A minibinder against a Campylobacter hydrolase

The target is a hydrolase from Campylobacter, and the sequence used here may represent just one domain of the enzyme.

Target sequence: MKNIIVYIHGKGGSAQEAAHFQPLFADSDVLGFDYEARTPREAKEEFVPFFEPILKSRKSVTIVANSIGAFFAMHALQGMEIKKAYFISPIVNMQILIEKVMSQARVSEDELRDMGELDTGSGEKLSWKYLCYAREHPICWTAPTHILYGKKDGLTSFETICEFANQIKATLTVMKNGEHRFHTFFR

Starting binder, 65 residues: SKKIPYVIEAVVLDKDGKETDEKIRIPVYEDDDDDDVFTINFGTIKGADGNPVIIKIKKVIDLDN

Backbone model:
Amino acid sequence: MKNIIVYIHGKGGSAQEAAHFQPLFADSDVLGFDYEARTPREAKEEFVPFFEPILKSRKSVTIVANSIGAFFAMHALQGMEIKKAYFISPIVNMQILIEKVMSQARVSEDELRDMGELDTGSGEKLSWKYLCYAREHPICWTAPTHILYGKKDGLTSFETICEFANQIKATLTVMKNGEHRFHTFFR
Amino acid sequence: SKKIPYVIEAVVLDKDGKETDEKIRIPVYEDDDDDDVFTINFGTIKGADGNPVIIKIKKVIDLDN
């Protein structure tokens, strides 16, 4: 029975992206996880039933997670026995990200609370319930973790990723010219 | 010889998570094989006595800009 690598895509991605990682993990099964969750609560509902049988049947489970997929994975899988995590451009502080989008859209906290939800005109949707949830459910992640981060990432500042990497004792690899979206060739 | 594009300034925390007087500066330098890539292992931070410590980051200084 091989060790398994589970790929967890970002927004707009799919399980098909997992094929990019098979050459890097030649001695392991590489499985893509198609999920439709759009909130951390939905992610918990989808991720737990998918991962629990795998954790019981496999010798070790390693995850590779992109962007918001890393955030969902940390939220849903905290406390589970993950051998290793590789996070690519992870979202690590959803509260800060939501507040950054609000600032860019010139939306106050009071406006968001009163409206409940707002479309920003850039395709981003703000949700008061999502912001409240993010504030109330801090990430508690203990698996050995390696983070790949682009210095030019527009969603997560270098200060934020360093603070998070310190909190979870991760190894952080920084690409000076990397943006939020990484192509597999830089690995 | 190697560029140091960033410095992390931190304080050491005690076992209760409170700040001590011990301050640490962590220089971050470019990878030997790739000037555009560098790595920081937050799991191996050591204090002045060489023992592992828990830190609180106070400031991240970007020396390249």
């Amino acid at each position: 029975m091989k060790n398994i690598i589970v790929y967890i895509h970002g927004k707009g991605g799919s399980a098909q992206e997992a094929a990019h990682f098979q050459p890097l993990f030649a001695d392991s099964d590489v499985l893509g996880f198609d999920y439709e969750a759009r909130t951390p609560r939905e992610a918990k509902e989808e991720f737990v039933p998918f991962f629990e049988p795998i954790l019981k049947s496999r010798k070790s489970v390693t995850i590779v997670a992109n962007s918001i997929g890393a955030f969902f994975a940390m939220h849903a899988l905290q406390g589970m026995e993950i051998k290793k995590a590789y996070f690519i451009s992870p979202i690590v502080n959803m509260q800060i990200l939501i507040e950054k989008v609000m600032s860019q859209a010139r939306v106050s906290e009071d406006e968001l609370r009163d409206m409940g939800e707002l479309d920003t005109g850039s395709g981003e949707k703000l949700s008061w319930k999502y912001l409240c949830y993010a504030r109330e459910h801090p990430i508690c992640w203990t698996a050995p973790t390696h983070i790949l981060y682009g210095k030019k990432d527009g969603l997560t500042s270098f200060e934020t990723i360093c603070e998070f990497a310190n909190q979870i004792k991760a190894t952080l690899t920084v690409m000076k010219n990397g943006e939020h979206r990484f192509h597999t060739f830089f690995r | 010889s190697k560029k140091i594009p960033y410095v992390i300034e931190a304080v050491v925390l005690d076992k209760d998570g409170k700040e001590t007087d011990e301050k640490i500066r962590i220089p971050v330098y470019e990878d030997d094989d790739d000037d555009d890539v560098f790595t920081i292992n937050f799991g191996t931070i050591k204090g002045a006595d060489g023992n592992p410590v828990i830190i609180k980051i106070k400031k991240v200084i970007d020396l390249d800009n």

The site combines a target strand running from Thr171 to Met175, a helical face bearing Phe158, Glu159, Cys162, Glu163, Ala165 and Asn166, and loop residues including Lys151, Lys169, Ala170 and Lys176. In the starting model, the binder's third strand pairs with the target strand, while its fourth lies against the helix. Throughout, residues numbered 65 or below belong to the binder, and higher numbers to the target.

Every structure and every statement about binding here comes from computational prediction, not measurement. Each design is made from, and compared with, the best one so far, called the reference.

The first design carries Val60→Ile, in the fourth strand, where valine rests against the target's Phe158. This mutation is predicted to stabilize the complex, and the design becomes the reference. Isoleucine keeps the contact with Phe158 and also reaches Glu159 and Cys162. Its extra methylene group probably covers more of the helix while preserving the β-branched shape that suits a strand.

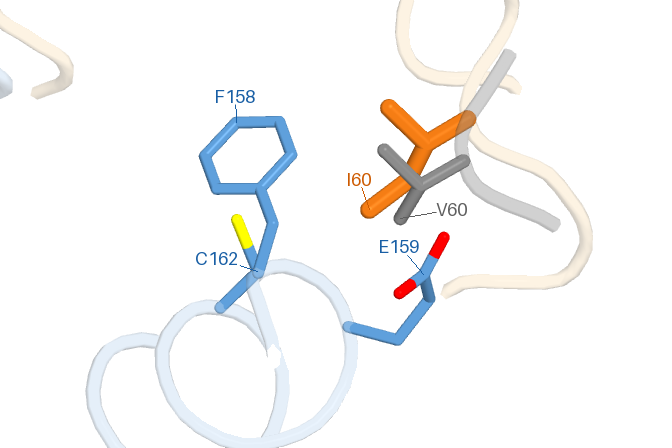
Val60→Ile beside Phe158, Glu159 and Cys162, with the old side chain in gray, the new one in orange and target residues in blue. Here and below, any dashes link polar atoms that lie close in one sampled model; the text follows the consensus of the predictions, so the two can differ.

Asp64→Glu lengthens an acidic loop residue that forms a salt bridge with the target's Lys176. Predicted stability is essentially unchanged, so the reference stays. Glutamate makes the same salt bridge, which suggests that the flexible lysine accommodates either length.

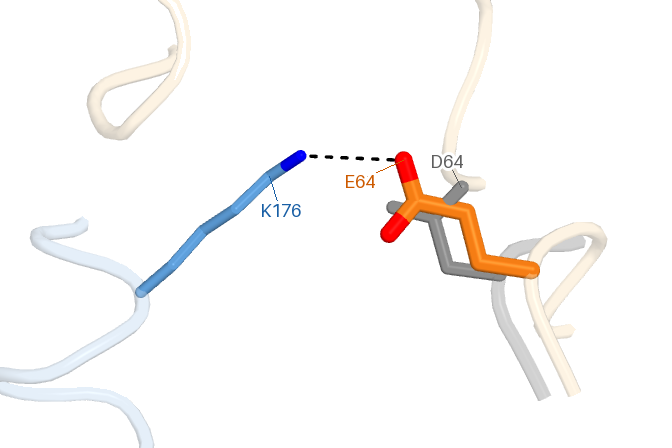
Asp64→Glu with the target's Lys176.

The next design combines Ile40→Met, Asn41→His and Ile60→Arg. In the third strand, Ile40 shares a backbone hydrogen bond with Leu172 and Asn41 grazes Ala170 and Thr171, while Ile60 covers Phe158, Glu159 and Cys162. Together the mutations are predicted to destabilize the complex severely. No reliable binding arrangement emerges, so there are no new contacts to interpret. A charged arginine may sit poorly on a largely nonpolar patch, but its effect cannot be separated from the others.

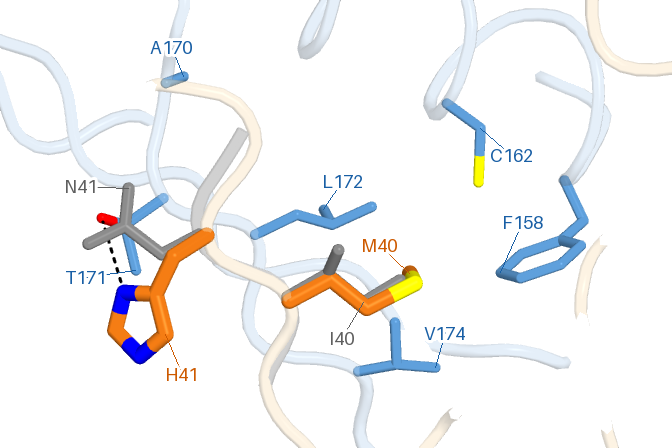
Ile40→Met and Asn41→His amid Phe158, Cys162, Ala170, Thr171, Leu172 and Val174.

Phe38→Met, Phe42→Ala and Ile54→Phe redistribute the binder's aromatic rings. Phe38, in the third strand, touches Phe158, Val174 and Lys176 and pairs with the backbone of Val174. Phe42, in the following loop, lies among Cys162, Ala165, Asn166, Lys169 and Leu172 and bonds to the backbone of Ala170. Ile54, in the fourth strand, only brushes Lys169. The complex is predicted to be about as stable as before, and the mutations are not kept.

Met38 loses Phe158 and the Ala42 side chain touches only Ala165 and Asn166, but both backbone bonds survive. Phe54 meets Gln167 and Lys169, Ile8 reaches Cys162, and Ile40 settles against Phe158 and Leu172. These gains may offset the losses, which also include the Thr39 hydrogen bond to Thr173 and the Ile60 contact with Cys162.

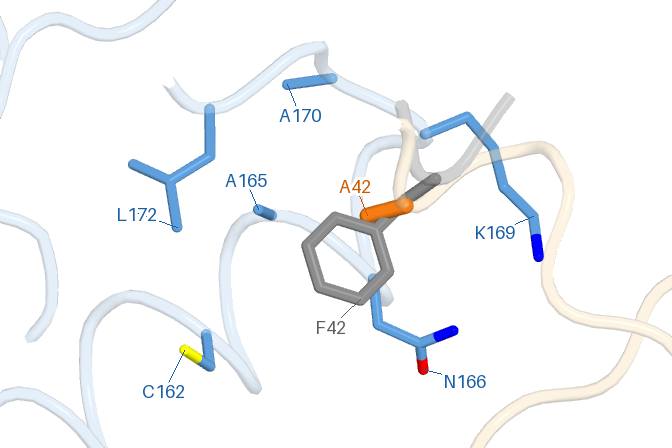
Phe42→Ala with Cys162, Ala165, Asn166, Lys169, Ala170 and Leu172.

Phe42→Leu, on its own, replaces the ring lying between the target's helix and strand with a branched aliphatic group. The prediction is a less stable complex, and the reference holds. Leucine still touches Cys162, Ala165 and Asn166, but not Lys169 or Leu172, and its backbone bonds to Asn166 instead of Ala170. New contacts elsewhere, including a salt bridge from Lys56 to Glu163, do not make up the difference. Because the alanine design kept the Ala170 bond and was tolerated, a shifted backbone may matter more than lost bulk.

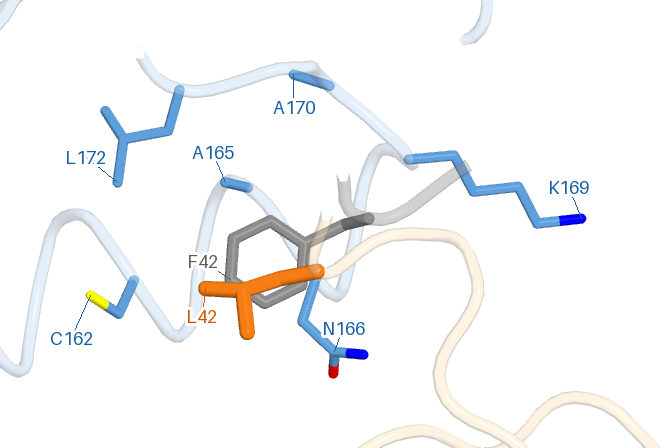
Phe42→Leu with Cys162, Ala165, Asn166, Lys169, Ala170 and Leu172.

Glu30→Val, Gly43→Asn and Ile55→Val are made together. Glu30, in a loop, forms a salt bridge with Lys176, and Gly43, in another, lightly touches Lys169 and Ala170. Ile55, in the fourth strand, lies against Asn166 and hydrogen-bonds to it through its backbone. The set is predicted to stabilize the complex, and all three mutations pass into the new reference.

Asn43 now rests against Lys169, Val55 keeps only the backbone bond, and Val30 has no lasting contact with the target. Lys176 also loses its salt bridge with Asp64 and its contact with Phe38. The added packing at Lys169 may help, though no mutation can be credited alone. The salt bridges to Lys176 appear dispensable, as solvent-exposed ion pairs often are.

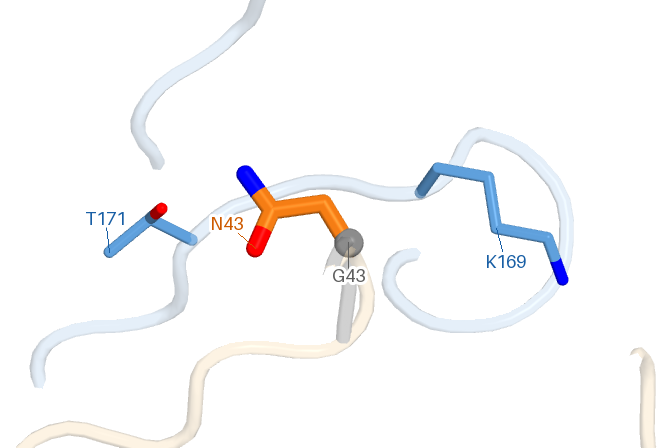
Gly43→Asn near Lys169 and Thr171.

Another design brings in Ile4→Gly, Asp36→Tyr and Thr39→Tyr. Ile4 is a loop residue with no persistent target contact, Asp36 bonds to the backbone of Lys176 just before the third strand, and Thr39, within that strand, hydrogen-bonds to Thr173. A large destabilization is predicted, and the design is set aside. The binder cannot be placed with any certainty. Bulky tyrosines might disturb the strand pairing, or glycine might loosen the binder's own fold.

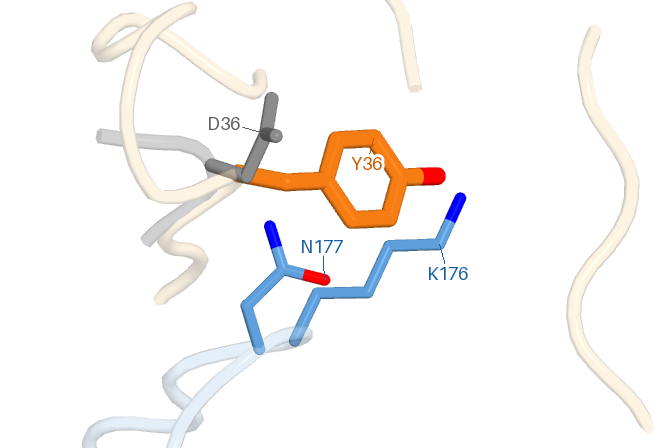
Asp36→Tyr near Lys176 and Asn177.

Asn41→Arg alters a third-strand residue that, in the current reference, hydrogen-bonds to Thr171. It is predicted to destabilize the complex and is not retained. Arginine lies against Thr171 without making that bond, although Phe38 regains its contact with Lys176. A short amide seems a better partner for the threonine than a long, mobile cation.

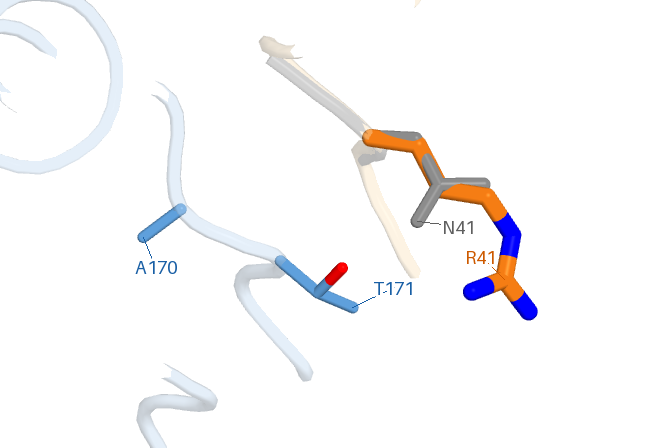
Asn41→Arg beside Ala170 and Thr171.

Ile60→Phe places an aromatic ring where isoleucine spans Phe158, Glu159 and Cys162. The modelled complex is far less stable, so Ile60 stays. Despite its size, phenylalanine makes only glancing contact with Phe158 and loses the other partners, while Ile54 leaves Lys169. The patch apparently rewards fit over size, and a rigid ring may be unable to lie where isoleucine does.

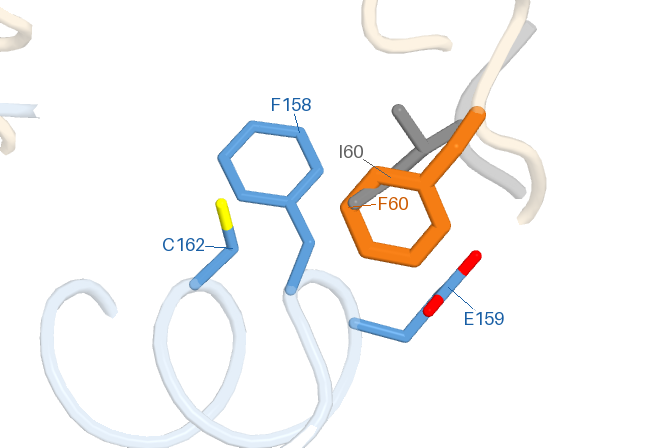
Ile60→Phe with Phe158, Glu159 and Cys162.

Asp36→Leu, Asn43→Asp and Ile54→Leu change residues facing the target's lysines. Asp36 bonds to the backbone of Lys176, and both Asn43 and Ile54 lie against Lys169. In combination they are predicted to destabilize the complex, leaving the reference in place. Those contacts all persist, and Leu36 adds packing against Lys176, so the contacts do not explain the result. Asp43 forms no salt bridge with Lys169 despite its negative charge.

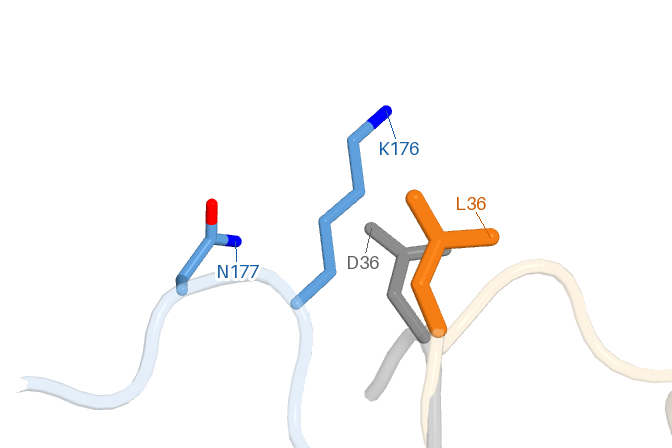
Asp36→Leu near Lys176 and Asn177.

With Ile57→Phe, a fourth-strand residue touching Cys162 and Asn166 becomes aromatic. The computed effect is destabilizing, and isoleucine is kept. The ring retains both partners and extends to Glu159 and Glu163, but Ile60 loses Cys162 and Ile54 loses Lys169. The larger side chain probably gains its contacts by prying its neighbors away from the target.

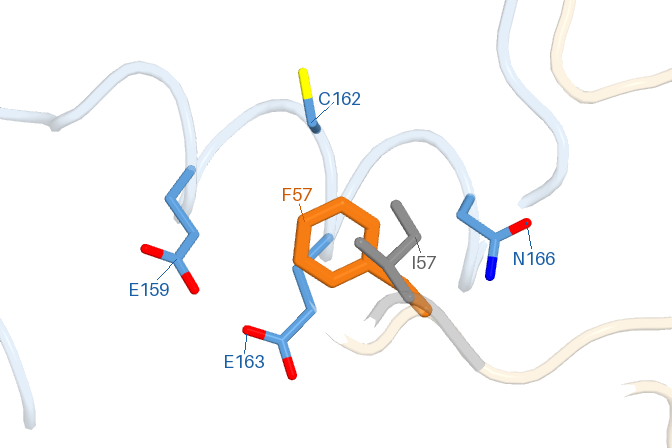
Ile57→Phe against Glu159, Cys162, Glu163 and Asn166.

Asn41→Val, Lys56→His and Ile60→Gly come as a group. Asn41 supplies the hydrogen bond to Thr171, Lys56 skims Asn166 from the fourth strand, and Ile60 covers the patch around Phe158. The group is predicted to destabilize the complex greatly and is dropped. The model offers no dependable placement of the binder. Valine has no side-chain hydrogen-bonding group and glycine leaves nothing to cover the patch, so either could contribute, and a role for histidine cannot be excluded.

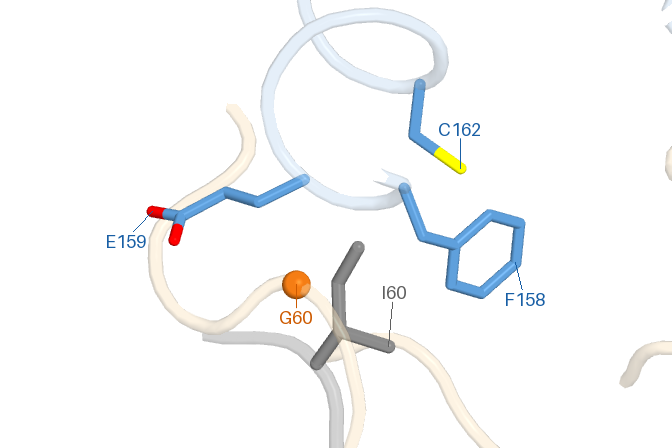
Ile60→Gly, overlaid on the reference's pose, with Phe158, Glu159 and Cys162.

Phe42→Ile puts a β-branched residue in place of the ring that reaches from Cys162 to Leu172 and whose backbone bonds to Ala170. Predicted stability falls, and Phe42 remains. Like leucine, isoleucine loses Lys169 and Leu172 and switches its backbone bond to Asn166. Ile40 and Asn43 gain contacts, but Asn41 loses its bond to Thr171, Ile54 leaves Lys169 and Ile57 leaves Asn166. The repeated pattern suggests that branched side chains here pull the loop out of its favored position.

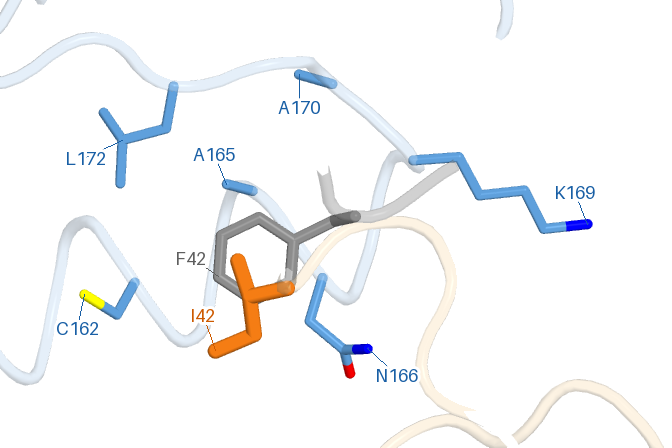
Phe42→Ile with Cys162, Ala165, Asn166, Lys169, Ala170 and Leu172.

Phe38→Ile removes the ring that touches Phe158 and Val174, at a position paired with the backbone of Val174. It makes no appreciable difference to predicted stability, and the reference is unchanged. Isoleucine keeps the bond and the packing with Val174, while the contact with Phe158 lapses, as does that of Ile54 with Lys169. In agreement with the methionine design, the contact between the two rings seems to add little.

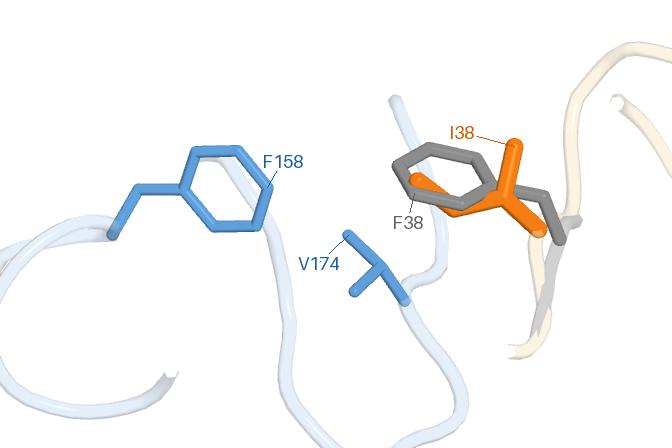
Phe38→Ile beside Phe158 and Val174.

Ile40→Thr, Asn41→Pro and Phe42→Leu change consecutive residues that hydrogen-bond to Leu172, Thr171 and Ala170, respectively. They are predicted to destabilize the complex sharply, and none is carried forward. Thr40 keeps its backbone bond and lies against Leu172, but Pro41 has no stable contact, and Leu42 again bonds to Asn166 in place of Ala170. Asn43 and Val53 gain contacts as Ile54, Ile57 and Ile60 lose some. Leucine was already unfavorable in an earlier reference, and proline, which lacks a backbone NH and fits strands poorly, may compound the effect.

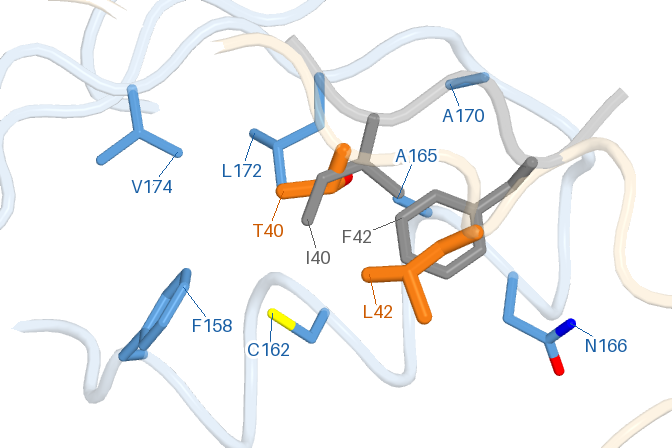
Phe42→Leu and Ile40→Thr amid Phe158, Cys162, Ala165, Asn166, Ala170, Leu172 and Val174.

Phe38→Val shrinks the third-strand residue that touches Phe158 and pairs with Val174. The change is predicted to stabilize the complex, making this design the reference. Valine gives up Phe158 but keeps both the backbone bond and the packing with Val174. Its compact shape and preference for strands may favor the pairing. Isoleucine makes the same target contacts without a gain, however, so these contacts alone do not account for the advantage.

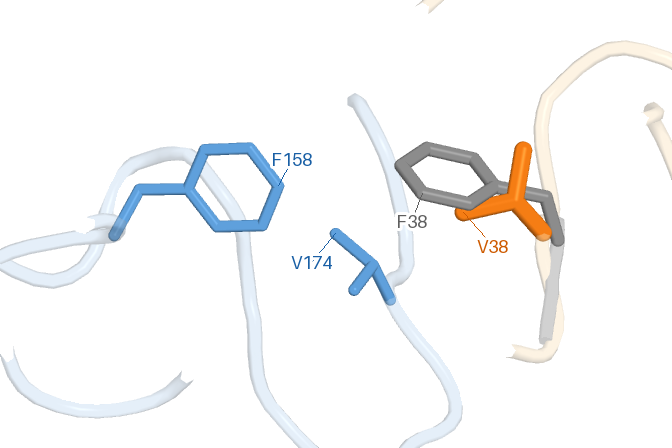
Phe38→Val beside Phe158 and Val174.

Thr39→Phe is combined with Lys56→Ser and Ile57→Val. Thr39 hydrogen-bonds to Thr173, Lys56 has marginal contact with Asn166, and Ile57 lies on Cys162 and Asn166. The predicted result is a much less stable complex, so the reference stands. No trustworthy binding geometry is found. As in the design with Tyr39, an aromatic ring replaces a small polar residue, which casts suspicion on this position, although neither design isolates it.

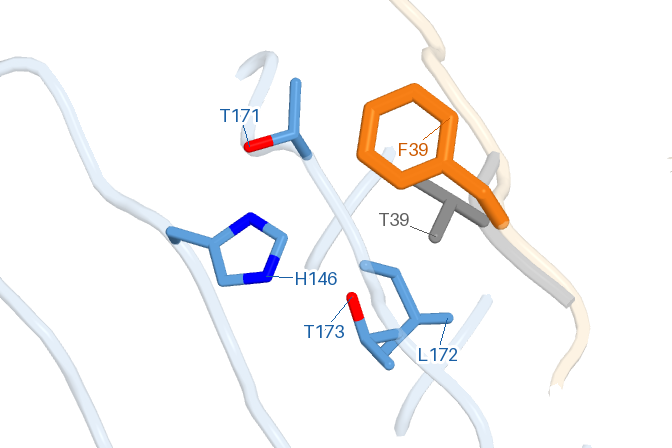
Thr39→Phe near His146, Thr171, Leu172 and Thr173.

The best design overall is the one produced by Phe38→Val, which also carries Glu30→Val, Gly43→Asn, Ile55→Val and Val60→Ile. Its interface is modelled with confidence, and its complex is predicted to be far more stable than the starting one.

Final binder sequence: SKKIPYVIEAVVLDKDGKETDEKIRIPVYVDDDDDDVVTINFNTIKGADGNPVIVKIKKIIDLDN

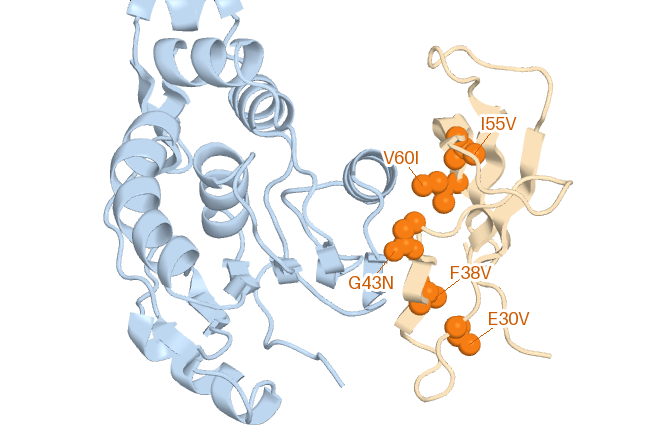
The whole final complex, with the target in pale blue, the binder in pale orange and side chains that differ from the start as orange spheres.

The predictions favor a binder that extends the target's sheet, with the backbones of residues 36, 38, 40 and 42 bonded to Lys176, Val174, Leu172 and Ala170. Along this edge they prefer a compact valine at 38 and small polar side chains facing the target's threonines, namely Asn41 and, on weaker evidence, Thr39. Phenylalanine at 42 bridges the strand and the helix while preserving the Ala170 bond. Against the helix, the models favor isoleucines at 57 and 60, supported by the backbone bond from Val55 to Asn166, with Tyr6 against Lys151 and Phe158 and Asn43 against Lys169.

The predictions disfavor phenylalanine at 57 or 60, leucine or isoleucine at 42, and arginine at 41. Aromatic residues at 39, proline at 41, and glycine or arginine at 60 also warrant caution, though they appear only in combinations. Salt bridges to Lys176 seem optional. What the models reward on this target is an undisturbed strand pairing with closely fitted aliphatic side chains against the helix.